User: The target is a UVR domain-containing protein from Candidatus Bathyarchaeota archaeon.

Target sequence: MTEDELNKLADKIADIVIKALEEKQVEWDQQFQSEVEQIALDTFGNARMLTQVEILQQELNRLKKLLSSYIASEQYESAAIINNKIKKIENKIKEL

Starting nanobody: QVQLQESGGGLVQSGGSLRLSCAASRNTDFFIYMGWYRQAPGNQRELVASIIGPDLINYVDSVKGRFTISRDIAENTVYLQMNSLNPEDTAVYYCKGVLVVDSALIAYWGKGTQVTVSS

Computed backbone of the complex, before any changes:
Amino acid sequence: MTEDELNKLADKIADIVIKALEEKQVEWDQQFQSEVEQIALDTFGNARMLTQVEILQQELNRLKKLLSSYIASEQYESAAIINNKIKKIENKIKEL
Amino acid sequence: QVQLQESGGGLVQSGGSLRLSCAASRNTDFFIYMGWYRQAPGNQRELVASIIGPDLINYVDSVKGRFTISRDIAENTVYLQMNSLNPEDTAVYYCKGVLVVDSALIAYWGKGTQVTVSS
């Protein structure tokens, strides 16, 4: 990625944030913060919003890493809780 | 009863390669986790590599770039390709698989296979 491409990305991200602030006025809630955190780069370096499937897949990856850690430390009761959350997210993805 | 069986261990010179396999006794068991662990004399058993589902892989730092874990879900088998072996890799290697049984997670261990790396 060239320096010019990085500057254009930063500008696009800033524009998204400014627009969201203007639309939400001065009273932000956790919904806006969640939407800002859901920005990703496409293959051309352009900022875009993550889809619902991509958001769920990110959480799924985080939970699978946590599951692996609990299994490696033989904390199987905690691992079972995490596995149940994983199953729920996998089912949600199938519905989309 | 679920059983795991390792194979592919042996004696190899430093810099050499081995491929370990671990097969489950039944192809119908869906392991949510499979992993390789090793235990050298005088040490505790340590994680080497693990896989969740078809493709979420973790490695201990000392084997990154040298070892590759993979699995064949249809054959219910996990593999460990070990390249650039050195004497510090000498250990008994164990396969671990985890099933969901009545909402509980149950771990199964193989018997282990010896890997010896000579200088």

Every structure and binding effect discussed here is computed rather than measured.

With residues numbered sequentially along each chain, what does the nanobody replacement pair L56V/L105I do?

Expert: Predicted affinity falls. In the starting nanobody, L56 in CDR2 rests against target K64 and K65, and L105 in CDR3 against target Y76, A79 and A80. The variant cannot be placed reliably, perhaps because side chains branching nearer the backbone fit these surfaces less well.

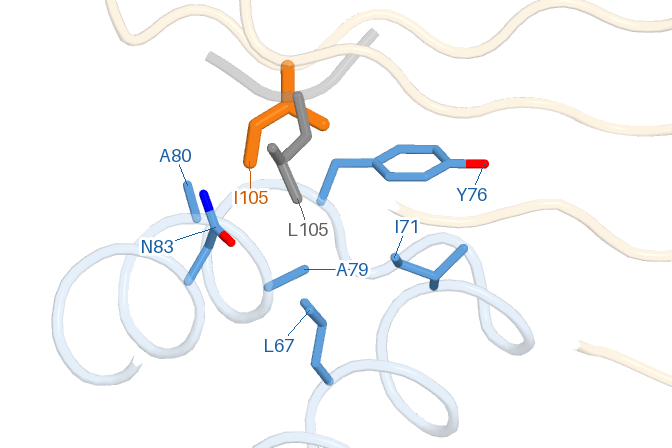
L105I overlaid on the parent pose near target Y76, A79 and A80, with the old side chain gray, the new one orange and target residues blue. Here and below, any dashes link polar atoms that lie close in one sampled model; some don't hold up in repeat predictions, and the text doesn't count them.

User: What about L56Y/L105R?

Expert: It underperforms badly in silico, with no dependable binding mode. Position 56 gains a ring, while arginine at 105 brings charge to a largely nonpolar target patch, a likely mismatch.

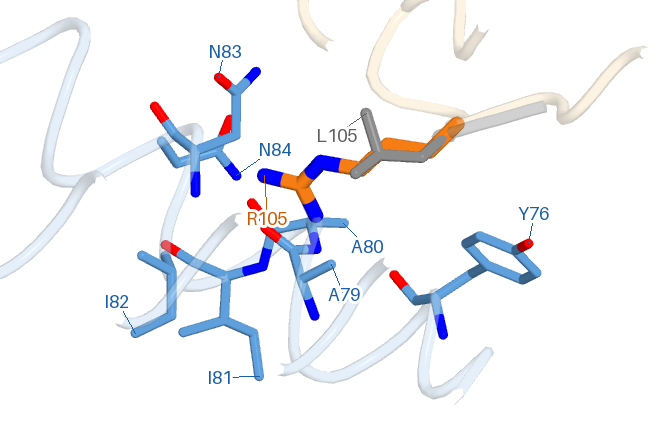
L105R overlaid on the parent pose near target Y76, A80 and N83.

User: And Y33I/S50N?

Expert: Predicted affinity falls sharply. The binder's Y33, in CDR1, lies against target S68 and I71, and its S50, in CDR2, hydrogen-bonds to that same serine. The new arrangement is uncertain, but removing the ring and enlarging its polar neighbor may spoil this fit.

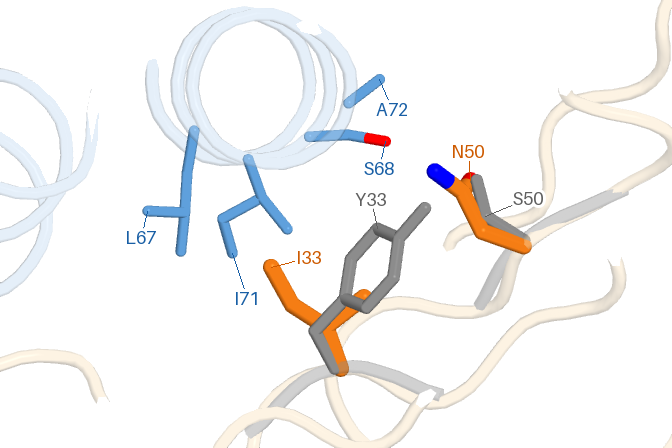
Y33I/S50N overlaid on the parent pose near target S68 and I71.

User: How does Y33V/K96F fare?

Expert: It heavily underperforms in silico and finds no clear pose. The binder's K96, in CDR3, hydrogen-bonds to target Y76 and the backbone of target I71. A phenylalanine side chain cannot make those bonds, and valine at 33 offers less surface than tyrosine.

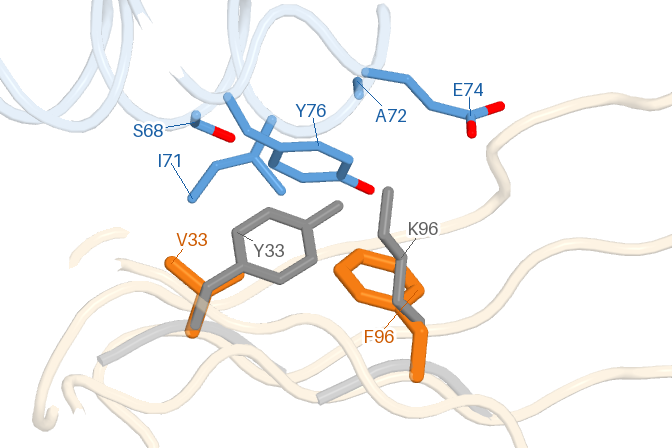
Y33V/K96F overlaid on the parent pose near target S68, I71 and Y76.

User: What happens with L56I/L105T?

Expert: There is a large fall in predicted affinity. No trustworthy structure emerges, though small, polar threonine plausibly covers target Y76, A79 and A80 less well than leucine.

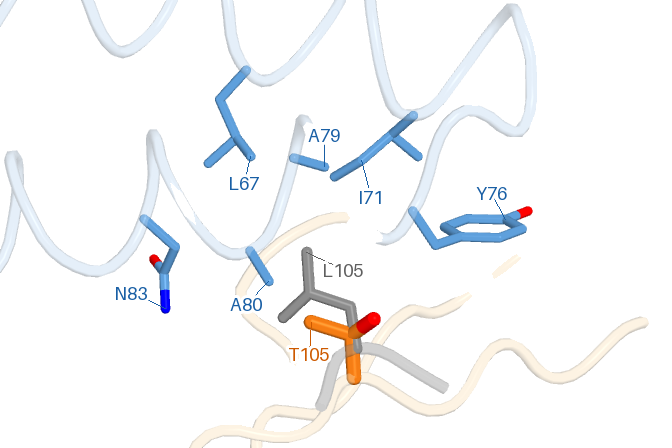
L105T overlaid on the parent pose near target Y76, A79 and A80.

User: And Y33W/L56I?

Expert: Predicted affinity rises, and this becomes the parent sequence. The binder's W33 keeps tyrosine's contacts with target S68 and I71, reaches target A72 and hydrogen-bonds to S68. Framework Y37 gains a hydrogen bond to the target's A72 backbone, while binder I56 holds target K64 but loses K65. The broader ring looks helpful, although this step does not separate the replacements.

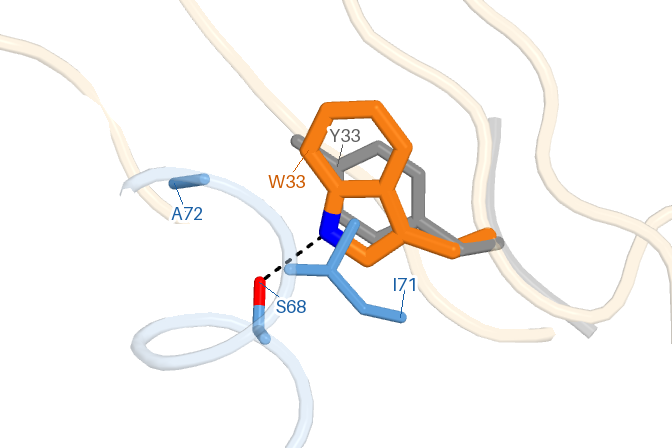
Y33W with target S68, I71 and A72.

User: What does I56D/L105F do to that parent sequence?

Expert: The variant underperforms in silico. Binder D56 forms a salt bridge with target K65, binder N58 hydrogen-bonds to the same lysine, and F105 extends leucine's footprint to target L67 and N83. However, binder I52 loses target K64, and binder A107 loses target Y76. These contacts do not clearly explain the decline.

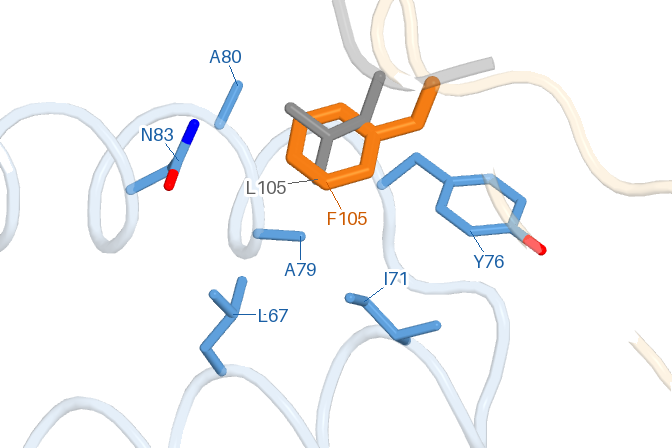
L105F with target L67, Y76 and N83.

User: How about I52Y/I56F?

Expert: Predicted affinity is about level, so the parent sequence stays. In CDR2, I52 touches target K64, L67 and S68; tyrosine trades S68 for target I86 and a hydrogen bond to N83. Binder F56 adds target N61 and K65. Possibly offsetting these gains, binder W33 leaves target A72 and binder S50 loses its bond to target S68.

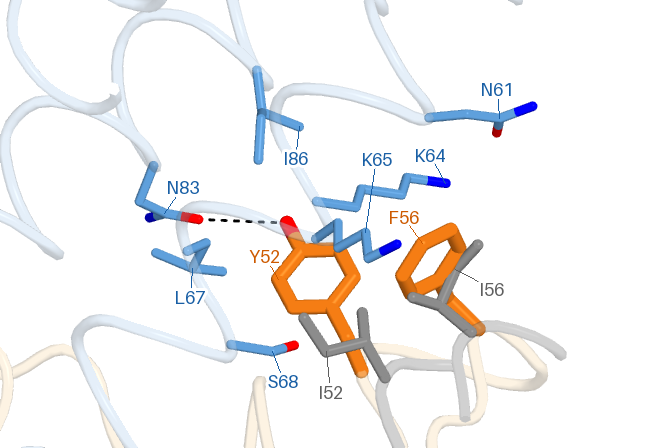
I52Y/I56F with target N61, K64, K65 and N83.

User: And K96N/L105F?

Expert: Predicted affinity falls steeply, and the binder's placement is unresolved. F105 allows a defined pose alongside D56, so suspicion rests on asparagine, probably too short for lysine's bonds to target I71 and Y76.

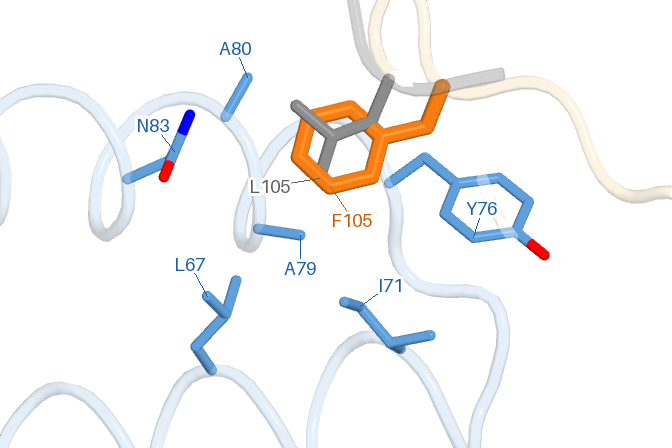
L105F with target I71, Y76 and A80.

User: What comes of I52F/I56L?

Expert: It roughly ties in silico and is not carried forward. Binder F52 touches the same target residues as isoleucine, and L56 regains target K65. Binder W33 gains a hydrogen bond to the backbone of target S68 as binder S50 loses its bond to that residue, apparently an even trade.

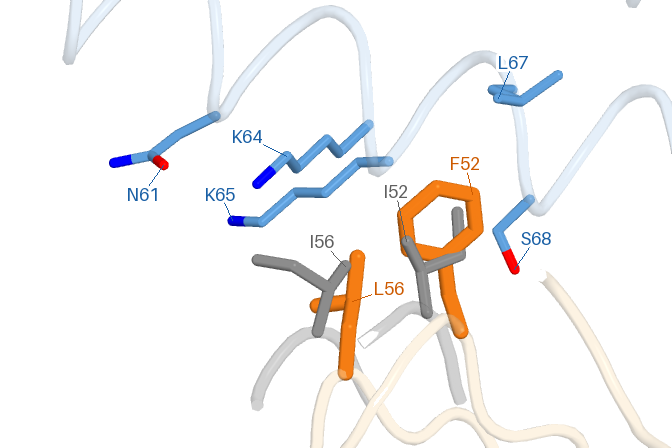
I52F/I56L with target K64, K65, L67 and S68.

User: What about W33V/I52L?

Expert: This step underperforms in silico. The nanobody adopts a different pose, with its L52 against target V36, I39 and L41, and its V33 only grazing target L41 and A47. Losing the ring may remove an anchor at the original site.

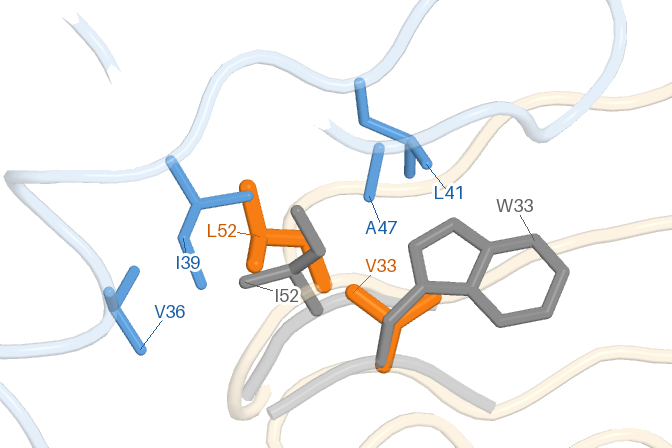
W33V/I52L near target V36, I39, L41 and A47, with the old binder overlaid on the new pose.

User: And I52S/S103Y?

Expert: Predicted affinity falls a long way, leaving no credible pose. Serine gives up the hydrophobic bulk that meets target K64 and L67. In CDR3, S103 only brushes target A80, and tyrosine might not fit there.

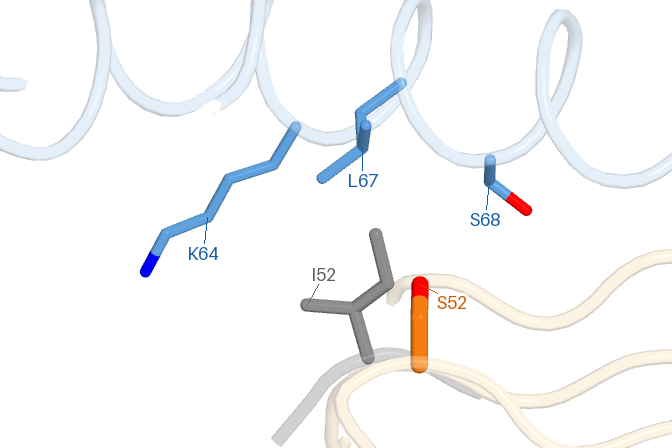
I52S with target K64, L67 and S68.

User: How does V100L/A107M do?

Expert: In silico it underperforms by a wide margin. In the parent's CDR3, V100 skims target N83 and K87, and A107 sits against target Y76. Larger side chains may crowd the loop, but the modelled complex is too uncertain to tell.

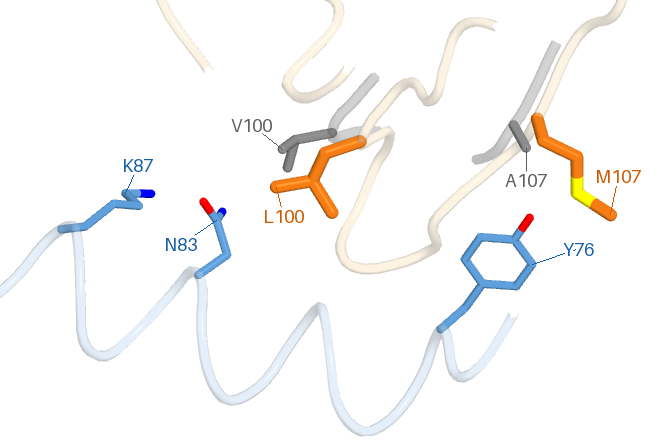
V100L/A107M with target Y76, N83 and K87.

User: What does I52D/K96R give?

Expert: A steep fall in predicted affinity, without a settled pose. Aspartate would put charge beside target L67. Arginine preserves lysine's charge, but its broader tip may not suit the bonds to target I71 and Y76. Either could be responsible.

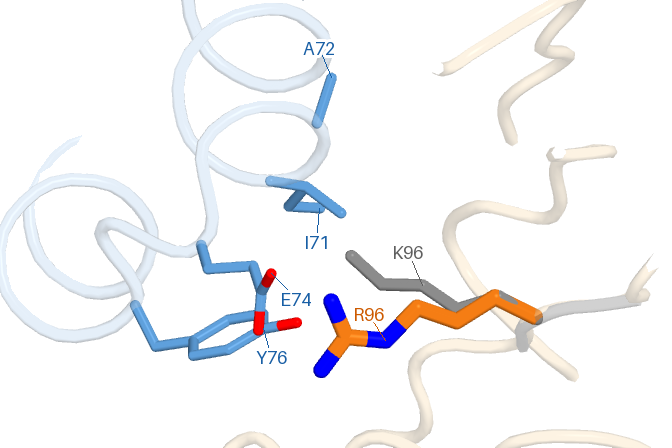
K96R overlaid on the parent pose near target I71, E74 and Y76.

User: And W33L/I56F?

Expert: It greatly underperforms in silico and cannot be positioned with confidence. F56 is tolerated alongside Y52, which points toward leucine at 33, lacking both tryptophan's flat face and its hydrogen bond to target S68.

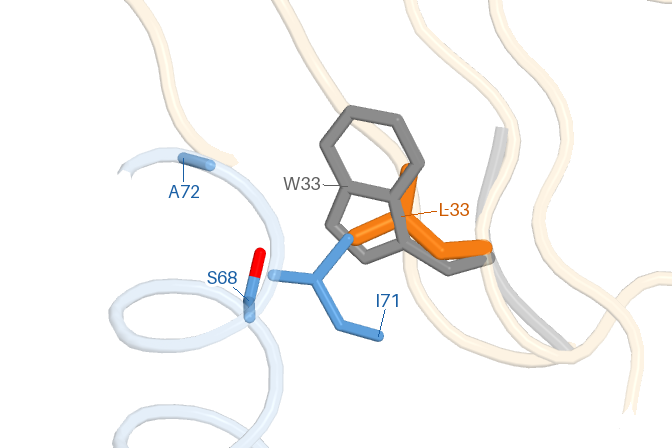
W33L overlaid on the parent pose near target S68, I71 and A72.

User: What about S50R/K96L?

Expert: Predicted affinity falls sharply, and the new contacts are unknown. Arginine may be too large where serine bonds to target S68, and leucine's side chain cannot hydrogen-bond to target I71 or Y76.

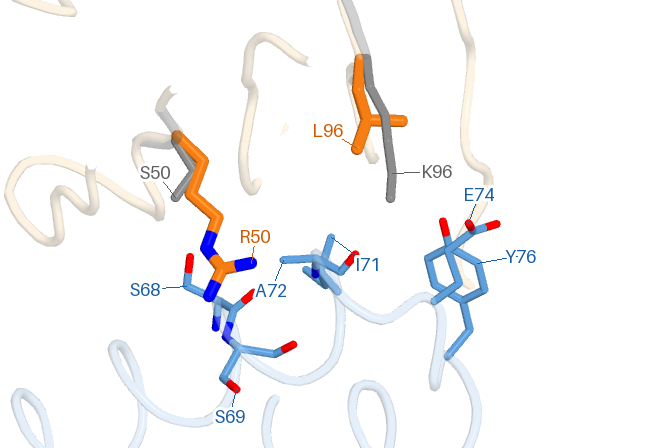
S50R/K96L overlaid on the parent pose near target S68, I71 and Y76.

User: How does I56L/N58K fare?

Expert: This pair underperforms severely in silico, yielding no reliable complex. Leucine at 56 is tolerated in earlier designs, making N58K the likelier cause. Although binder N58 has no steady contact in the parent, lysine there could be repelled by target K64 and K65.

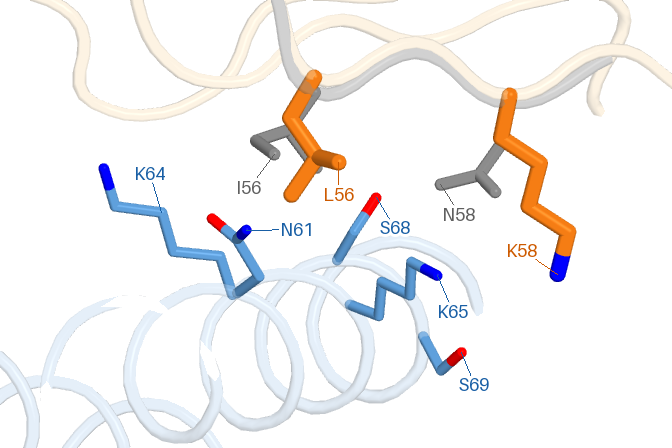
I56L/N58K with target K64, K65 and S68.

User: And W33Y/I52F?

Expert: Predicted affinity falls far below the parent's, with no convincing pose. Reverting to tyrosine may forfeit tryptophan's bond to target S68 and contact with A72. Yet both new residues are accommodated in other designs, so the contacts do not explain the size of the fall.

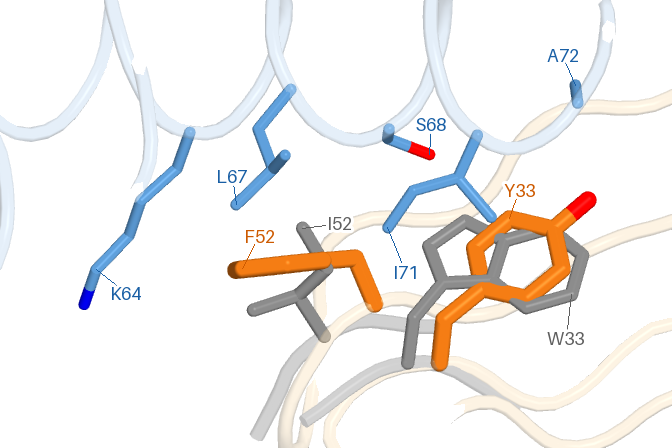
W33Y/I52F with target L67, S68 and A72.

User: What happens with I52L/L105F?

Expert: It outperforms in silico and becomes the parent sequence. Binder F105 keeps target I71, Y76, A79 and A80 and adds L67 and N83, while binder L52 holds target K64 and L67 but releases S68. Binder W33 gains a bond to the target's S68 backbone, and binder A107 loses target Y76. The phenyl ring seems to suit this mostly nonpolar patch, but it also appears in losing pairs with D56 and N96, so any benefit depends on its partners.

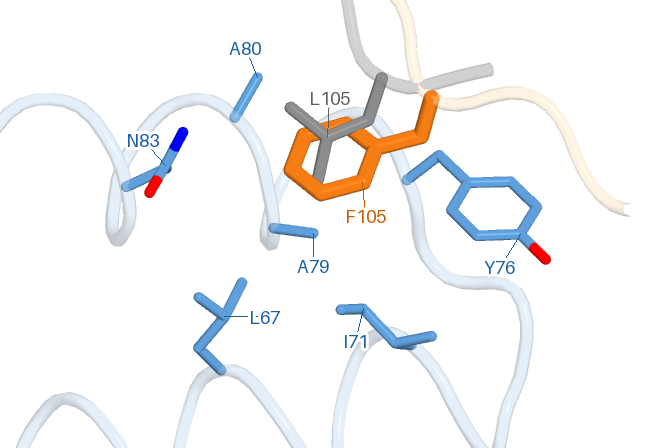
L105F with target L67, I71, Y76, A79, A80 and N83.

User: Which design comes out best overall?

Expert: The one carrying Y33W/I52L/L56I/L105F: QVQLQESGGGLVQSGGSLRLSCAASRNTDFFIWMGWYRQAPGNQRELVASILGPDIINYVDSVKGRFTISRDIAENTVYLQMNSLNPEDTAVYYCKGVLVVDSAFIAYWGKGTQVTVSS

It far outperforms the starting nanobody in silico, and its interface is predicted with moderate confidence.

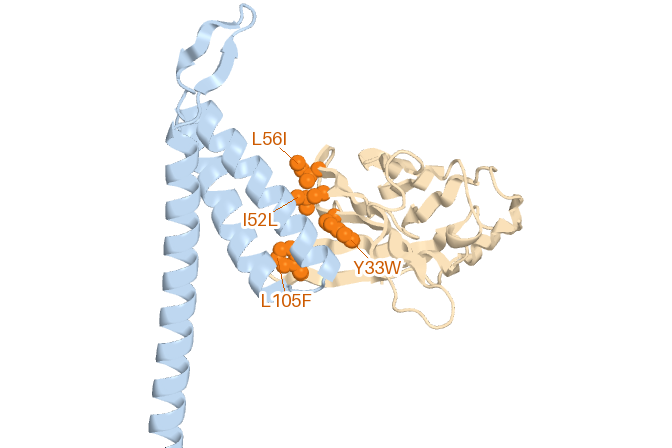
The final complex, with the target pale blue, the binder pale orange and side chains that differ from the start as orange spheres.

User: What does this target want from a binder?

Expert: The predictions favor aromatic coverage of its helical surface, supported by hydrogen bonds. On the binder, that means tryptophan at 33 over target S68, I71 and A72, and phenylalanine at 105, paired with leucine at 52, over the patch around target L67, Y76 and A80. Binder positions 52 and 56 suit hydrophobic side chains beside target K64, where aromatic replacements can be tolerated but bring no clear gain. The predictions also favor keeping binder K96 for its bonds to target I71 and Y76, small S50 for target S68, and framework Y37 for the target's A72 backbone.

They disfavor designs with an aliphatic residue at binder position 33, serine or aspartate at 52, threonine or arginine at 105, lysine at 58, any tested substitute for K96, or added bulk at 50, 100, 103 and 107. Because every step changes two residues, each single-position preference remains an inference.